Side-chain choices for a minibinder against CutA

This site on the divalent-cation tolerance protein CutA, from Gammaproteobacteria, poses a mixed chemical problem. Its strands carry aromatic rings among glutamates, while its loops expose prolines and polar backbone. A binder has to cover the nonpolar surface and also supply partners for the polar groups it shields from water.

The binder here is a helical protein of 93 residues. All structures and binding effects below come from computation, and none has been measured.

Target sequence: MSDSDAMTDPNAVSYSNAIVVLCTAPDEASAQNLAAQVLGEKLAACVTLLPGATSLYYWEGKLEQEYEVQLLFKSNTDHQQALLTYIKQHHPYQTPELLVLPVRDGDKDYLSWLNASLL

Starting binder: SELAEEVKAKLAKRDIPEIQKFLAALNLLLRKLDSGDFTEEEVAAIFAEMRAHTQAAQEKHPEAKEDYMAMDFLTRLAFRKLREARAEREANQ

Co-folded model of the target and the binder:
Amino acid sequence: MSDSDAMTDPNAVSYSNAIVVLCTAPDEASAQNLAAQVLGEKLAACVTLLPGATSLYYWEGKLEQEYEVQLLFKSNTDHQQALLTYIKQHHPYQTPELLVLPVRDGDKDYLSWLNASLL
Amino acid sequence: SELAEEVKAKLAKRDIPEIQKFLAALNLLLRKLDSGDFTEEEVAAIFAEMRAHTQAAQEKHPEAKEDYMAMDFLTRLAFRKLREARAEREANQ
Repeated sequence: MSDSDAMTDPNAVSYSNAIVVLCTAPDEASAQNLAAQVLGEKLAACVTLLPGATSLYYWEGKLEQEYEVQLLFKSNTDHQQALLTYIKQHHPYQTPELLVLPVRDGDKDYLSWLNASLL
Repeated sequence: SELAEEVKAKLAKRDIPEIQKFLAALNLLLRKLDSGDFTEEEVAAIFAEMRAHTQAAQEKHPEAKEDYMAMDFLTRLAFRKLREARAEREANQ
């Protein structure tokens, strides 16, 4: 119980302050340009680009398909709102796909590097 | 496509200058992509123009969610056409 934490909700989950923002771009040139701008503003520590994504969705009752690049912006909660605002303002779409995934945990040295990069 | 033409027609009925400027830029872009008469610099400039018009439309009419969602859909179509035009250019080399 020390022991321990029999005194707290054993199902509680705490998260690190790190986040991953998921976003898609229509081609590699757009993705690279957006990533470079975000990094230049120090709004993310790292951006991973995964080409070859296929997105399927219904729009007005029709199944649509897009070939896209998946971006993963590695950042933290202190920068979250500024990052989302910046991506939205500089994305080729006015309403891009933007999803925030909290990072539950990670390697402590990596998380330390991520936060130091954003100072 | 037939859906793209329906969306363009709905937007054309909107008496909003920024939407009309977007449609003019989109139509120019689609003609250039269909003909193959484009450079990457020209295409990038037209996409930037379309985006600026969408942003201006949203700033002036934030309640018109359907309009700028439709403008985004047409922008996605234009990028799809660009992908096709790039592929056709590669096949002809």

Initially, binder helix 1 lies against target W59 and K62, and helix 3 meets the target stretch from K88 to Q94. Helix 4 spans the target's P92 to T95 loop, its acidic strand from E64 to E68, and its P26 and D27. Mutations always refer to the binder, and each mutant is built on and compared with the incumbent, the best design so far.

1. F79L is expected to weaken the complex greatly. On helix 4, F79 nestles against target P26, D27, P92 and Y93, bridging two loops. The leucine mutant cannot be placed reliably, so its contacts are unknown, but a smaller, branched side chain probably cannot replace the broad ring. The starting design stays.

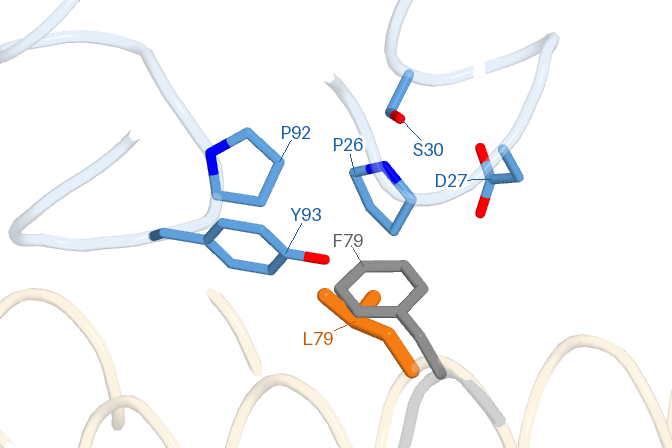
F79L near target P26, D27, P92 and Y93, with the old side chain gray, the new one orange and target residues blue. In every panel, a dashed line is a polar contact in that particular model; the text goes by what most predictions agree on, which may be fewer bonds.

2. With L3W and R76E, the binder's predicted hold loosens. On helix 1, W3 touches target W59 and K62 just as leucine does. On helix 4, E76 gains a hydrogen bond to target Y57, but gives up arginine's salt bridge to target E68 and puts negative charge near both that residue and target E66. Repulsion is a likely cause, although the two mutations are not separated. Neither is kept.

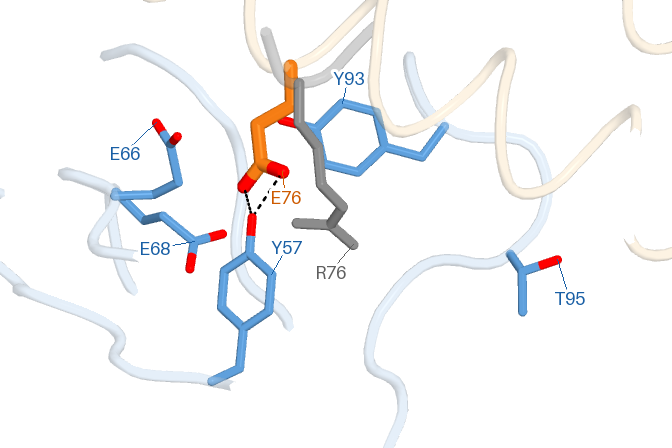
R76E beside target Y57, E66, E68 and Y93.

3. As a result of D72E and R76H, computed affinity decreases. On helix 4, E72 retains aspartate's hydrogen bonds to the backbone of target Q94 and T95. H76 hydrogen-bonds to target E66 and Y93 but lacks the salt bridge to target E68, and binder Q58 stops resting against target Q94. Either the lost charge or the longer acid could be responsible, and both mutations are dropped.

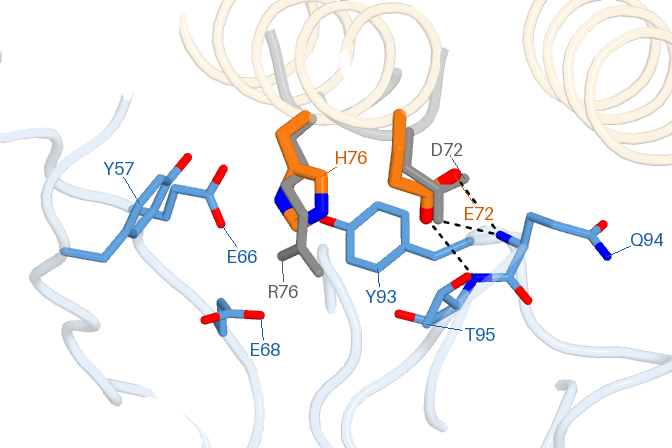
D72E and R76H with target E66, E68, Y93, Q94 and T95.

4. Against CutA, L3R makes for a better predicted binder. Leucine simply leans on target W59 and K62, whereas arginine hydrogen-bonds to the backbone of that tryptophan and forms a salt bridge with target E64. These gains appear to outweigh the nearby positive charge of target K62. This mutant becomes the incumbent.

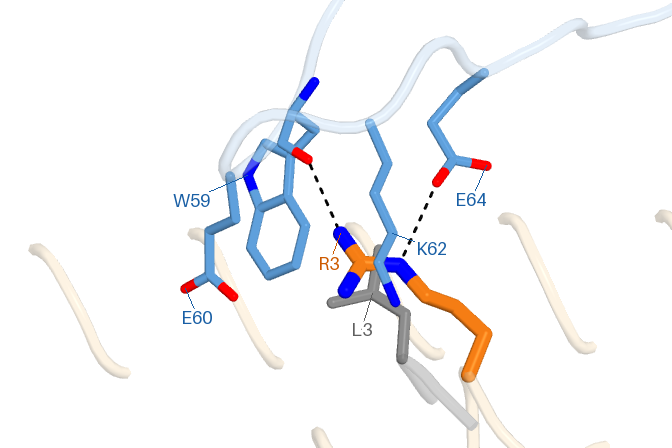
L3R among target W59, K62 and E64.

5. Were the binder to take on F79H, the predicted result would be a large loss of binding. Histidine keeps the contact with target P26 but loses target D27, P92 and Y93. Elsewhere, binder M69 gains contact with target T95, and binder R80 loses a hydrogen bond to target Y57. A smaller, more polar ring seems unable to join the two loops, and F79 stays.

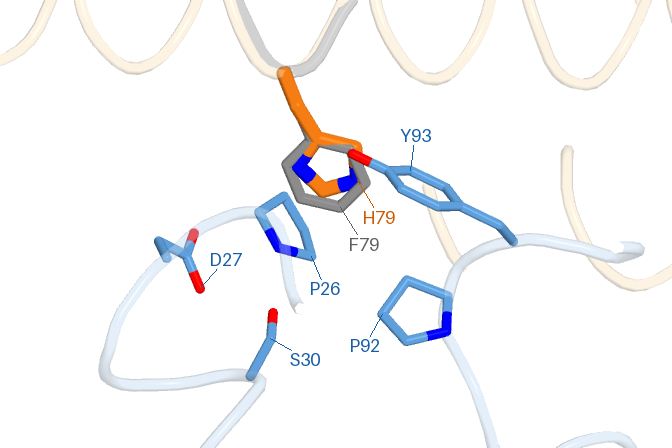
F79H with target P26, D27, P92 and Y93.

6. F73W is expected to leave the strength of the complex about unchanged. Either ring on helix 4 lies against target W59 and E64, and tryptophan adds a hydrogen bond to that glutamate. Binder R51 gains a bond to the backbone of target Y93, while binder R80 loses its links to target Y57 and E64. Gains and losses may cancel, and the incumbent stands.

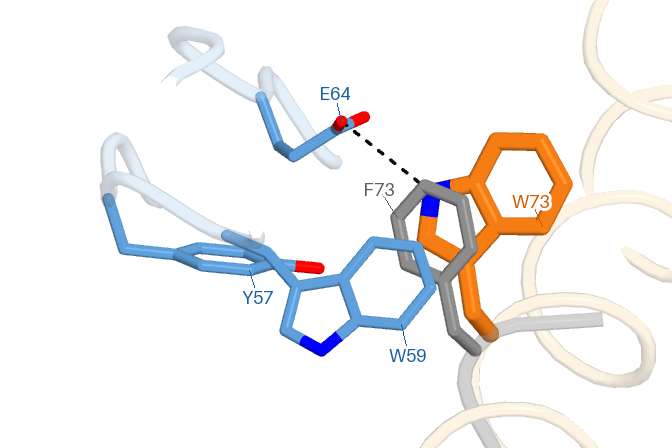
F73W beside target Y57, W59 and E64.

7. With R3L and F73Q, the modelled hold is essentially unchanged. L3 gives up arginine's polar bonds to target W59 and E64. Q73 still touches target W59 and hydrogen-bonds to target Y57, which binder R80 releases. Since arginine beats leucine in mutant 4, glutamine may be compensating, but it is not tested alone. The incumbent keeps R3 and F73.

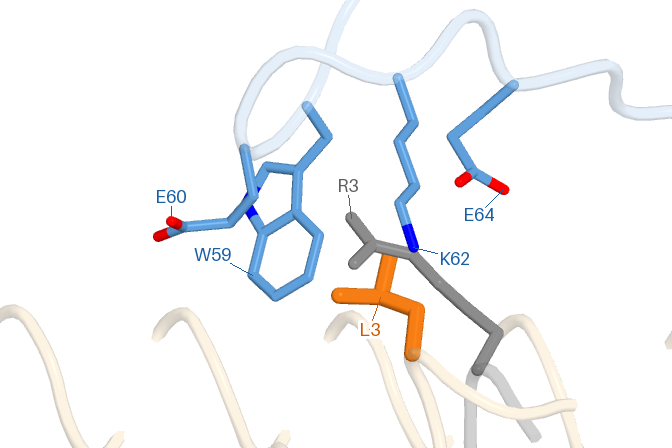
R3L among target W59, K62 and E64.

8. As a result of D72N, predicted affinity falls. Asparagine still bonds to the backbone of target Q94 and T95 but loses contact with target Y93. Binder T54 and T75 gain hydrogen bonds to target Q94, yet binder R51 lets go of target H91 and P92, among other shifts. Charged aspartate may be the stronger partner for backbone NH groups, and it is retained.

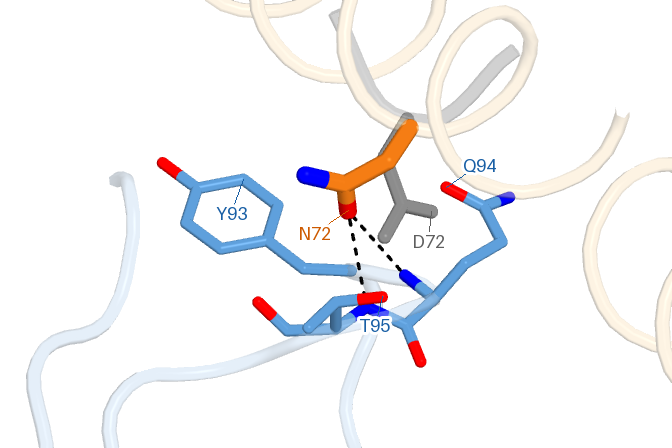
D72N at target Y93, Q94 and T95.

9. Together, K10R and Y68V make for a better binder in the prediction. On helix 1, R10 preserves lysine's salt bridge with target E60. On helix 4, V68 settles against target Q94, whereas tyrosine has no consistent target contact. Hydrogen bonds from binder Q55 to target Q94 and from binder R80 to target Y57 are lost. Neither mutation can be credited alone, and both enter the incumbent.

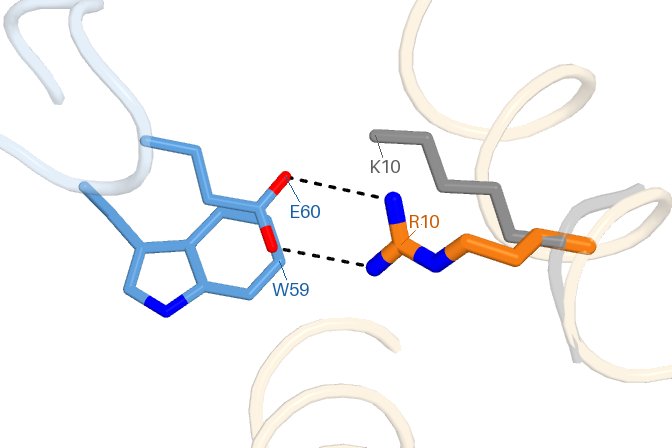
K10R near target W59 and E60.

10. Were the binder to adopt R51Y, a large loss of binding would be expected. From helix 3, arginine hydrogen-bonds to the backbone of target K88 and H91. Tyrosine bonds to the backbone of target K88 and Q89 instead, and binder Q58 and V68 lose contact with target Q94. A rigid, neutral ring probably suits the carbonyls at this target helix end less well than a flexible cation does. The mutation is dropped.

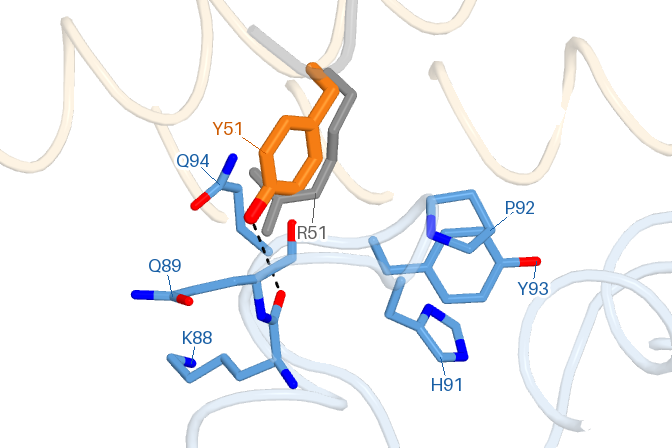
R51Y with target K88, Q89, H91 and Q94.

11. D72L is expected to weaken the complex severely. Leucine only grazes target Q94 and T95, and its side chain cannot accept the backbone hydrogen bonds that aspartate does. Binder R51, Q58 and V68 also lose interactions with target Q94, suggesting that aspartate helps seat this whole loop. D72 stays.

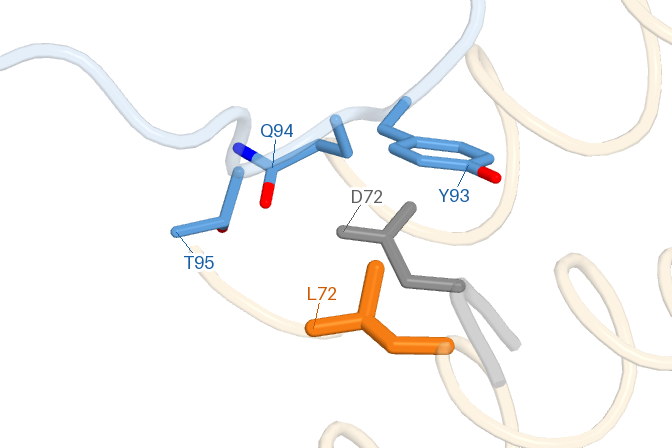
D72L at target Y93, Q94 and T95.

12. With M69Q and R83E, both on helix 4, the computed hold is much the same. Binder position 69 only brushes the target with either residue. R83 touches target Y67 and bonds to its backbone, while E83 finds no lasting partner. Both positions look peripheral, and neither mutation is carried forward.

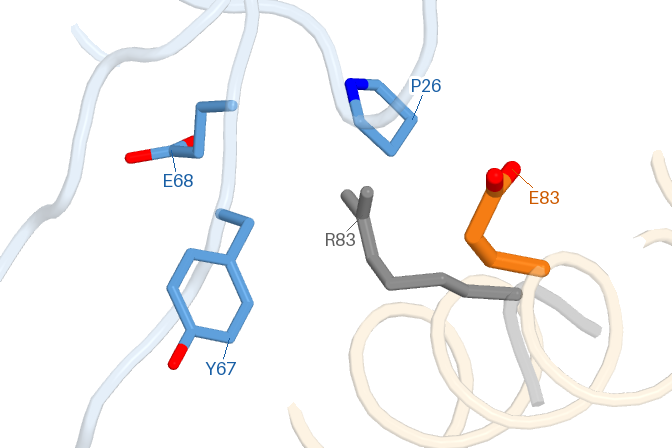
R83E near target P26, Y67 and E68.

13. As a result of F79H, now on the incumbent carrying R10 and V68, predicted affinity decreases. Of phenylalanine's partners, histidine again keeps only target P26, and binder M69 again picks up target T95. The loss is clear, though milder than in mutant 5, and the contacts do not readily explain the difference. F79 remains.

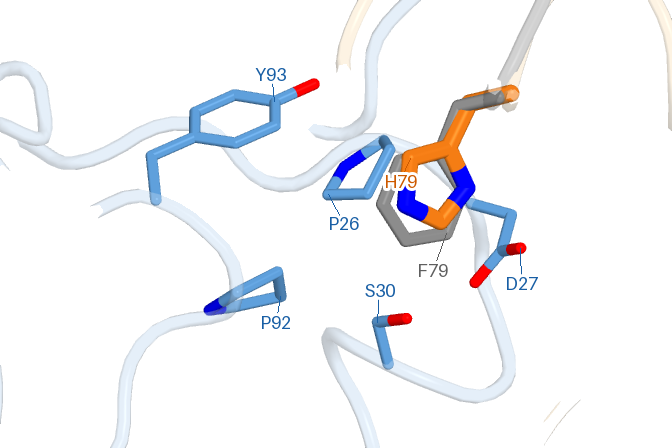
F79H beside target P26, D27, P92 and Y93.

14. Against this target, R51K makes for a better modelled binder. Lysine keeps the hydrogen bonds to the backbone of target K88 and H91 and adds those to target Q89 and Y93. It gives up arginine's bond to target Q94 but still lies along that loop, and binder Q55 gains contact there. The compact ammonium group probably fits the cluster of carbonyls better than a flat guanidinium. K51 joins the incumbent.

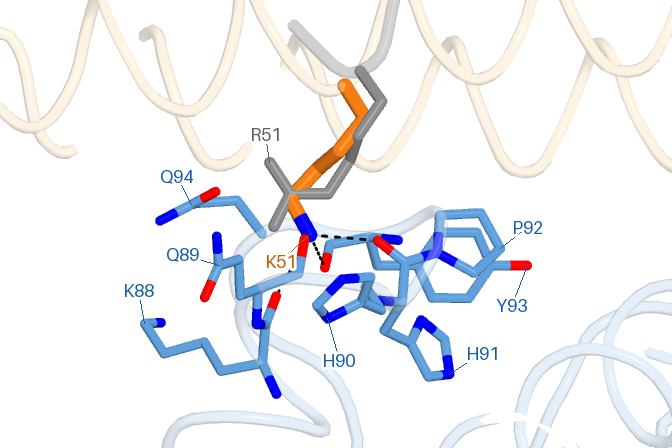
R51K among target K88, Q89, H91, Y93 and Q94.

15. Were the binder to take on R76Y, the prediction would be a loss of binding. Tyrosine stays against target E66 and Y93 and bonds to the backbone of target Q65, but the salt bridge to target E68 disappears. Binder R80 also loses its bridges to target E64 and E66, and binder F79 parts from target Y93. The ring seems to cost both charge pairing and its neighbours' fit, and R76 stays.

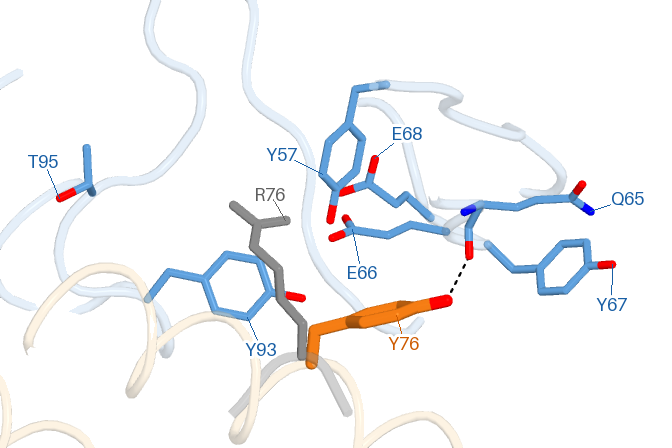
R76Y with target Q65, E66, E68 and Y93.

16. F79I is expected to weaken the complex sharply. Isoleucine reaches target P26 but none of the ring's other partners. Binder V7, K51 and F73 also lose contact with target W59, P92 and E64, respectively. The short, branched side chain may alter how the whole binder sits, and it is not kept.

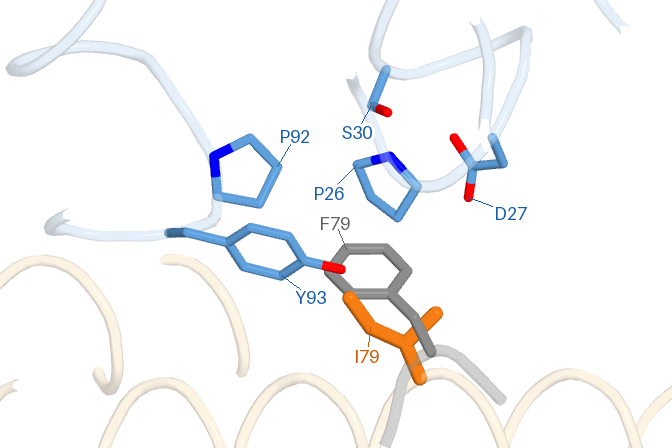
F79I near target P26, D27, P92 and Y93.

17. With Q58L, the predicted hold is about unchanged. On helix 3, leucine rests against target Q94 as glutamine does, but without the hydrogen bond. That bond apparently adds little, perhaps because water competes for it. The incumbent stands.

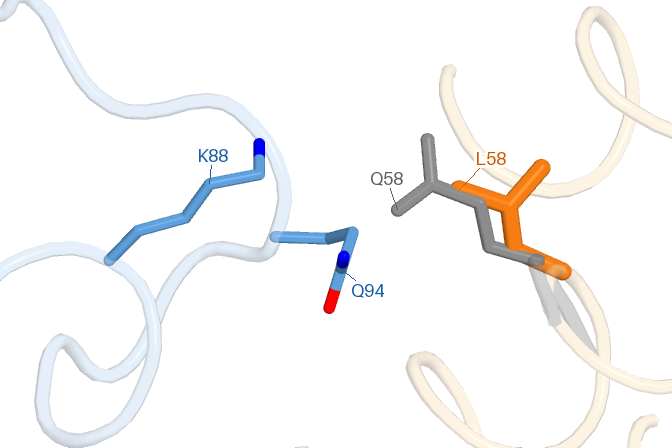
Q58L with target K88 and Q94.

The best design overall is mutant 14, which carries L3R, K10R, R51K and Y68V. It is predicted to bind far better than the starting design, and its interface is modelled with confidence.

Final binder: SERAEEVKARLAKRDIPEIQKFLAALNLLLRKLDSGDFTEEEVAAIFAEMKAHTQAAQEKHPEAKEDVMAMDFLTRLAFRKLREARAEREANQ

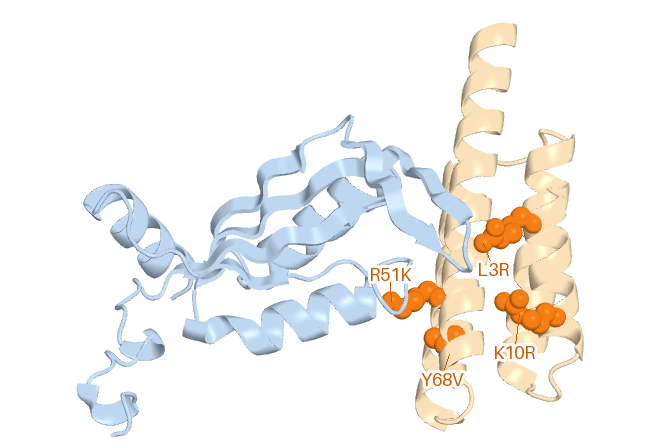
The final complex, with the target pale blue, the binder pale orange and side chains that differ from the start as orange spheres.

The predictions favor a binder that grips the target's P92 to T95 loop through positions 51, 72 and 79. Binder position 51 wants a flexible cation for the backbone carbonyls, with lysine ahead of arginine and tyrosine far behind. Position 72 wants aspartate facing the backbone of target Q94 and T95, with asparagine worse and leucine much worse. Position 79 wants phenylalanine to span target P26 and Y93, so avoid leucine, isoleucine and histidine there.

Along the target's acidic strand, the predictions favor arginine at binder positions 3 and 76. Tyrosine at 76 is unfavorable, as are the double mutants that put glutamate or histidine there. Binder R80 also pairs with this strand, though it is never varied, and binder R10 and V68 are favored as a pair. Binder positions 58, 69, 73 and 83 appear to tolerate the substitutions tried, but an extra hydrogen bond is no reason to give up a well-placed charge or a ring that fits.